Q: The target is bacterial holo-[acyl-carrier-protein] synthase: MKAWTTMIIGIGTDIIEIERIAKSHRQYGNKFLTRIFTQEEIRYAMAKKNPYPSLAVRFAAKEALIKATREGKFHNFDWLEAAIDTQNNGVPHFRFQNALARFLENATVHVSLSHSQHYAAATVVIEKI

The starting nanobody, numbered sequentially, is: EVQLQASGGGLVQAGGSLRLSCAASGSIRYIKTMAWYRQSPGKERELVAKSGIGSATYADSVKGRFTISNDAAKNTVDLQMNSLKPEDTAVYYCNASVRPANPDDLIIEDVWGQGTQVTVSS

In silico complex, binder last:
Amino acid sequence: MKAWTTMIIGIGTDIIEIERIAKSHRQYGNKFLTRIFTQEEIRYAMAKKNPYPSLAVRFAAKEALIKATREGKFHNFDWLEAAIDTQNNGVPHFRFQNALARFLENATVHVSLSHSQHYAAATVVIEKI
Amino acid sequence: EVQLQASGGGLVQAGGSLRLSCAASGSIRYIKTMAWYRQSPGKERELVAKSGIGSATYADSVKGRFTISNDAAKNTVDLQMNSLKPEDTAVYYCNASVRPANPDDLIIEDVWGQGTQVTVSS
């Protein structure tokens, strides 16, 4: 079996105030949520007493993903094509669908999430085999 | 406020070519997707071409004749229309899903441009 060399082709990070997520939800309701988060992501977050840290880290993860693709102003994918899944022992990872899944099929995408009382952060690294 | 301006329409004979351009202006953080739709008299607006990461989507009636392309430097999406047929006569509209640059607003908006008329004579 031959050893494979990978190359990092992109990295992105995003930091967002959790209150901005809460404010957007209060202002726009489900229009805000359903254009950004999958039904699974909404269900996971809204099951918590305070859903906003979970929503905020997922927002930051998708922003970081956009930056990591290095596509600039034209991102050419729907945010619903990416979702953070945490059912595997609580460790977050991306699940992709549709055109984004095809675009990333030969890549490994790493994500790390963190939040404090007021801020959420995410970092995304894209490697290609 | 984000605005879209479509241009490049006109009158052309069957078999001819036209290039439509859709320019986005205003305070834009980023553009998720851009698309071209068309509407003939008495019909509903239909998708013609849609940009996508990695590849574009086309209506079956235009595949092989139309090509969508981006120009990030100009903030434009163009539709190259070759081998035009009278059936391609329509008002063509561009559409984008955008994130405005407003730091307090996290919403994603759908924006439509004004139409540009394409008329293909036989």

All structures and outcomes here are predicted by a model, not measured in an experiment.

What happens when the binder takes Y30K, P103G and D110N?

A: The predicted effect is strongly negative. In the starting design, CDR1's Y30 lies against target I66, K73, H75 and W79. In CDR3, the P103 backbone hydrogen-bonds to target R20, and D110 grazes target R35. The mutant cannot be placed reliably, so its contacts are unknown and no single mutation can be blamed.

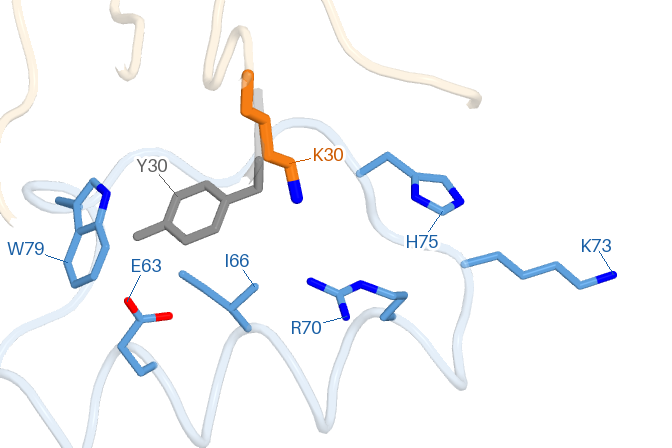
Y30K, with the old side chain gray, the new one orange, and target residues including I66, K73, H75 and W79 blue. The close-ups each come from a single predicted structure, whose polar contacts are dashed; only those that persist from model to model count as bonds in the text.

Q: What about I31M, R99K and D104N?

A: They are expected to reduce affinity. Binder I31 makes backbone hydrogen bonds with target K73 and H75 and touches F74. Binder R99 forms a salt bridge with target E63, while D104 only brushes target R20. The substitutions are fairly conservative, but the mutant's position is too uncertain to explain the loss.

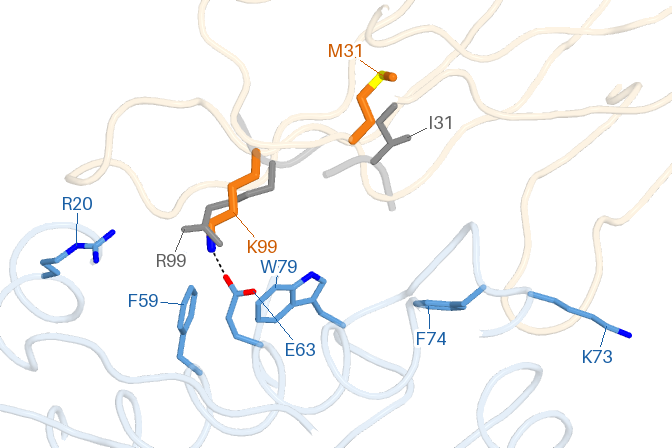
I31M and R99K, with target R20, E63, K73 and F74.

Q: And T57N, in CDR2?

A: Predicted binding is essentially unchanged. Neither threonine nor asparagine keeps a lasting contact with the target here.

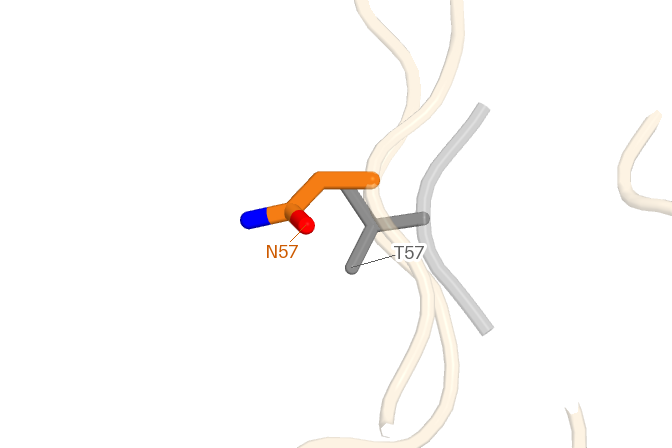
T57N, with no target residue near enough to draw.

Q: How does I107L fare in CDR3?

A: The computed effect is neutral. Isoleucine rests against target Y28 and K31, and leucine also reaches F32, with no evident benefit. The starting design remains the working design.

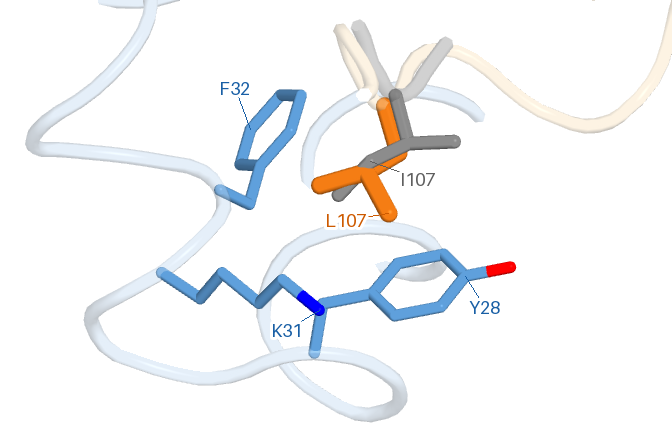
I107L, with target Y28, K31 and F32.

Q: What does I28L do in CDR1?

A: It is expected to leave affinity about the same. Leucine firms up a marginal contact with target K73, which apparently matters little.

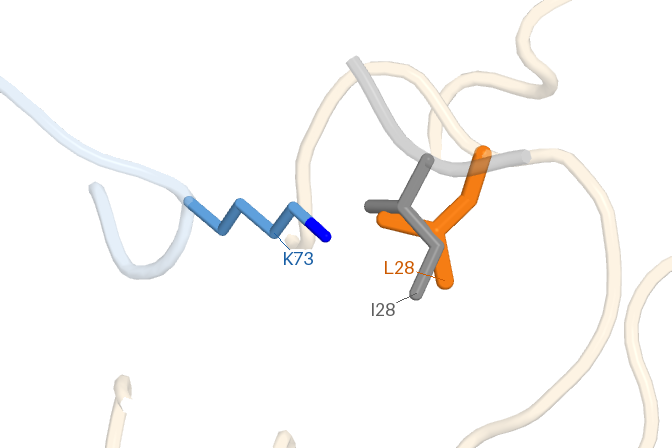
I28L, with target K73.

Q: What about a ring at position 107, with I107F?

A: Little change in binding is predicted. Phenylalanine keeps target Y28 and K31 and adds F32 and R35. The site seems to accept several hydrophobic shapes without rewarding extra contact.

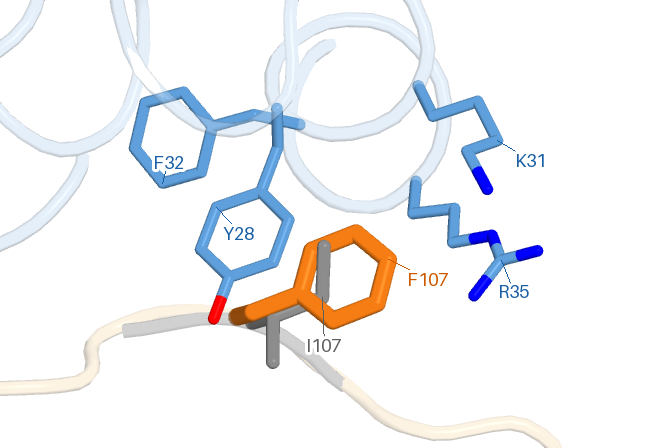
I107F, with target Y28, K31, F32 and R35.

Q: What follows from K32T in CDR1?

A: It is predicted to improve binding, and this candidate becomes the working design. Lysine forms a salt bridge with target D78 and touches W79. Threonine gives those up and contacts H75, while keeping the backbone hydrogen bonds to target N76 and F77. Its branched side chain may suit the extended backbone that such pairing needs. Elsewhere, binder I108 settles against target R35, D110 forms a salt bridge with it, and binder R99 no longer sits close to the like-charged target R20.

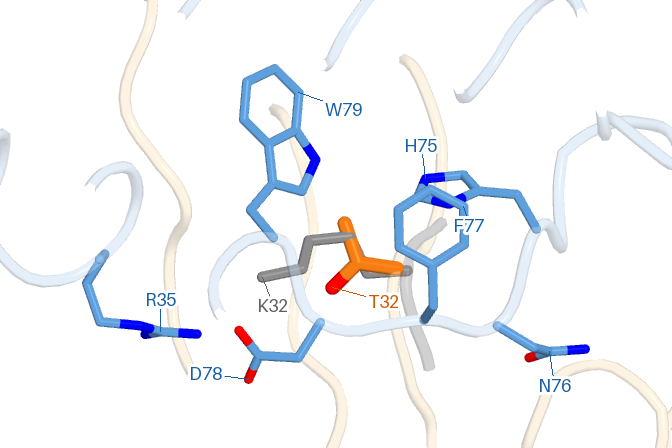
K32T, with target H75, N76, F77, D78 and W79.

Q: With T32 in place, what is the effect of L106W in CDR3?

A: It is computed to be highly unfavorable. Leucine nestles among target I16, R20, I21, S24, F32 and F59, a largely hydrophobic pocket. Tryptophan leaves all of these and instead touches and hydrogen-bonds to target Y28. It is probably too large to fit.

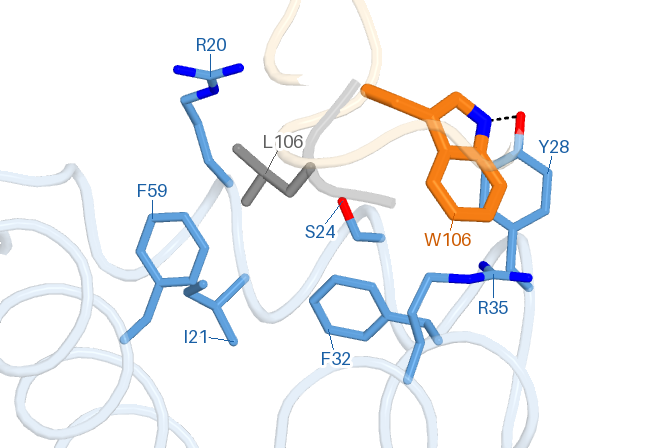
L106W, with target R20, I21, S24, Y28, F32 and F59.

Q: What if R29S, T57N and I107L come together?

A: This candidate is predicted to impair binding. In CDR1, S29 loses arginine's faint contact with target E63. N57 finds no partner, and L107 extends from target Y28 to K31 and F32. Target R35 loses its hydrogen bond to binder S97 and its contact with I108, which may contribute, though the responsible mutation is unclear.

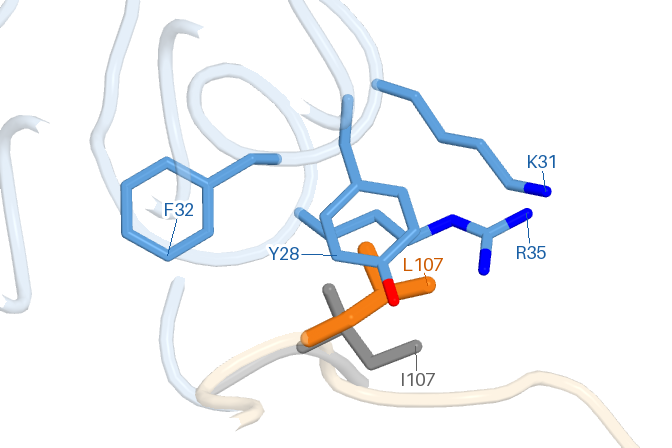
I107L, with target Y28, K31, F32 and R35.

Q: How about I53N in CDR2?

A: It is expected to reduce affinity sharply. Isoleucine sits against target F77, L100 and F103. Asparagine keeps the backbone bond to target N76 but leaves that hydrophobic patch, hydrogen-bonding to E81 and the D78 backbone. Binder Y30 and I31 also lose their hold on target K73. The new polar bonds seem a poor trade for nonpolar burial.

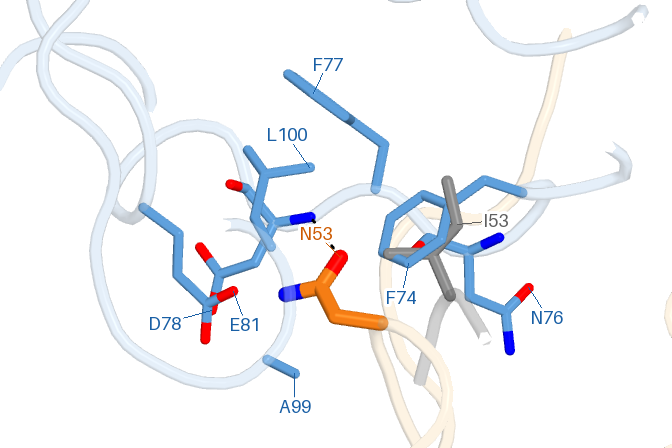
I53N, with target N76, F77, D78, E81 and L100.

Q: And I53Y?

A: The predicted effect is negative. Tyrosine keeps target F77, L100 and F103 and adds T69, but the backbone bond to N76 disappears. Together with I53N, this suggests the site needs a side chain that is both nonpolar and compact.

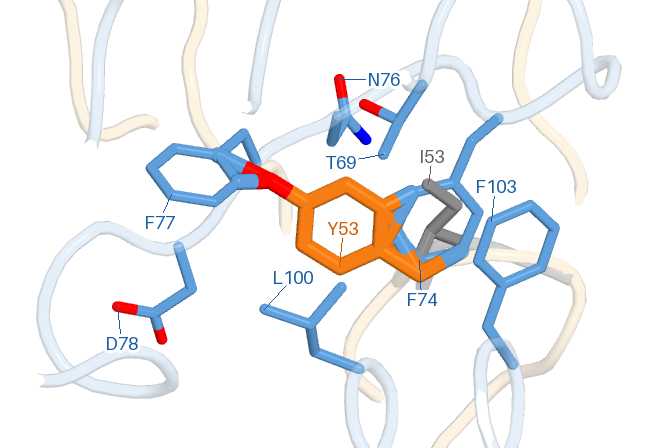
I53Y, with target T69, N76, F77, L100 and F103.

Q: What does Y30R do alone?

A: It makes no appreciable difference to predicted affinity. Tyrosine hydrogen-bonds to target E63 and touches I66, K73 and H75, whereas arginine holds nothing consistently. New hydrogen bonds from the binder backbone, A56 to target R102 and I108 to target R35, may offset the loss. The working design still carries only K32T.

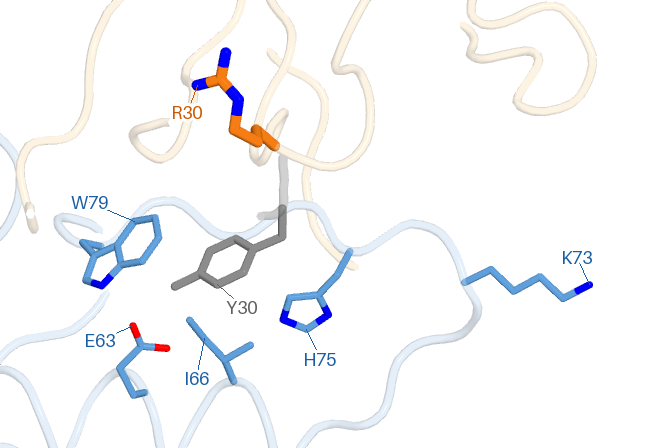
Y30R, with target E63, I66, K73 and H75.

Q: What about T57N, P100L and I107L?

A: The combination is computed to be unfavorable. Position 57 and CDR3's position 100 stay off the target before and after, while L107 adds target K31 and F32. Binder S97, I108 and D110 all lose their interactions with target R35, a plausible cause that cannot be assigned to one mutation.

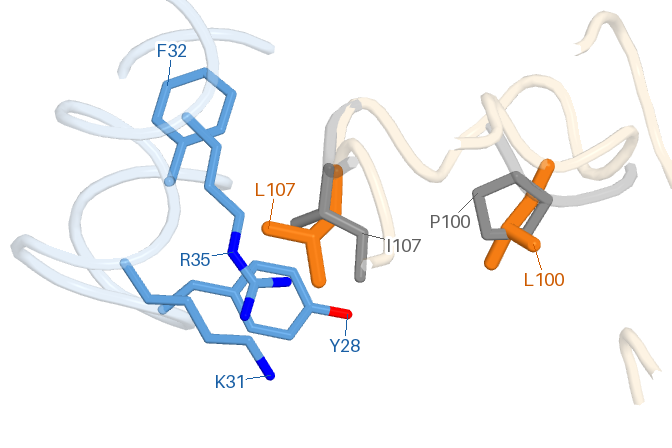
I107L and P100L, with target Y28, K31, F32 and R35.

Q: And Y30R, T57N and I107L?

A: These are expected to enhance affinity, and all three join K32T in the working design. R30 gives up tyrosine's contacts, and L107 again adds target K31 and F32. This time N57 engages, hydrogen-bonding to target E81, R102 and the A99 backbone while touching N98. An amide can both donate and accept hydrogen bonds, which suits this polar patch. Binder A56 also bonds to target R102.

Each mutation was neutral alone, although T57N and I107L were tested singly only on the starting design. Releasing Y30 may let CDR2 settle closer, but no one mutation earns the credit.

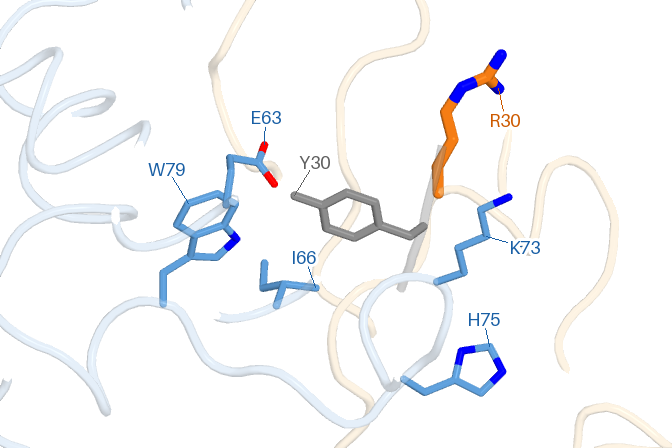
Y30R, with target E63, I66, K73 and H75.

Q: What comes of A56W, D104W and L107W?

A: They are predicted to impair binding. W56 loses alanine's backbone bond to target R102 and only skims H75. W104 gains contact with target E17, E19 and R20, and W107 adds R35. Binder T32 also loses its backbone bond to target N76. The added bulk may disturb these backbone bonds, but the individual effects cannot be separated.

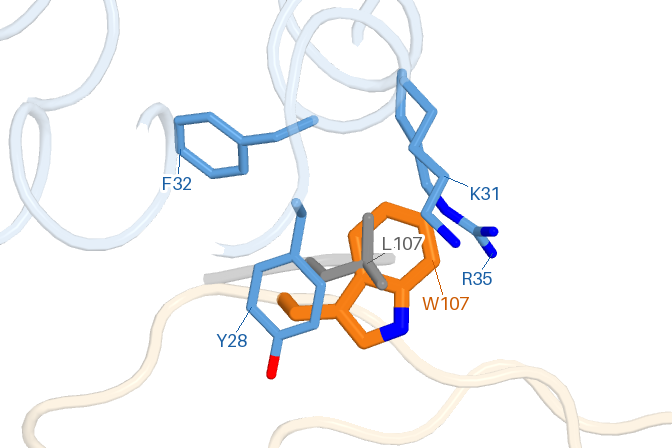
L107W, with target Y28, K31, F32 and R35.

Q: What does N102P do in CDR3?

A: Its predicted effect is positive, and it is carried forward. Neither residue has a stable target contact, but the neighbors rearrange. Binder D104 takes over from D105 in touching and hydrogen-bonding to target Y28. D105 forms a salt bridge with target R20, which loses its bond to the binder's P103 backbone. Proline restricts backbone rotation, so it may favor this loop shape.

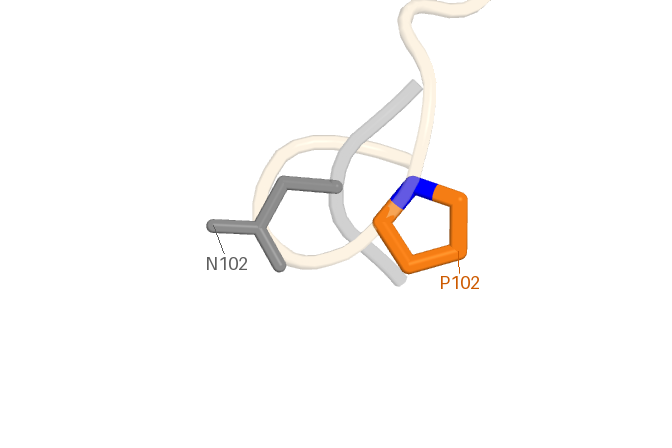
N102P, with no target residue near enough to draw.

Q: Which design is best overall?

A: The one with Y30R, K32T, T57N, N102P and I107L. It is predicted to bind far better than the start, with a confidently modelled interface.

Its sequence is: EVQLQASGGGLVQAGGSLRLSCAASGSIRRITTMAWYRQSPGKERELVAKSGIGSANYADSVKGRFTISNDAAKNTVDLQMNSLKPEDTAVYYCNASVRPAPPDDLLIEDVWGQGTQVTVSS

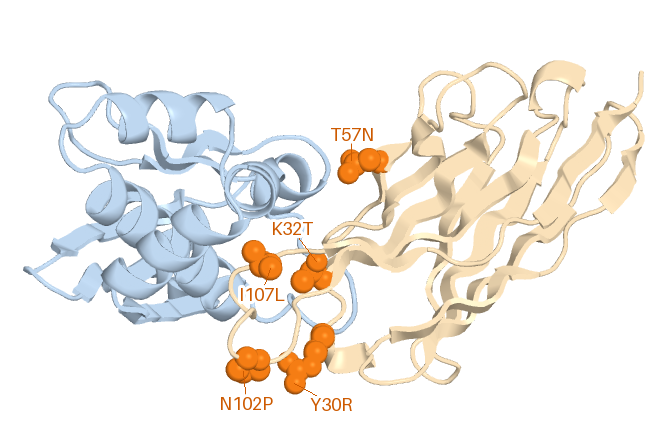
The final complex, with the target pale blue, the binder pale orange and the mutated side chains as orange spheres.

Q: What does this target want from a binder?

A: The predictions favor two compact hydrophobic anchors: L106 in the pocket of target I16, I21, F32 and F59, and I53 against target L100 and F103. They prefer threonine to lysine at binder position 32, where the backbone pairs with target N76 and F77. Position 107 accepts isoleucine, leucine or phenylalanine, and proline suits position 102.

Polar partners complete the modelled interface. Binder N57 meets target E81 and R102, though only in some combinations. Binder K50, R99, D105 and D110 pair with target D78, E63, R20 and R35, respectively.

The predictions argue against tryptophan at 106, asparagine or tyrosine at 53, and combinations that loosen the hold on target R35 or break the backbone pairing with target N76.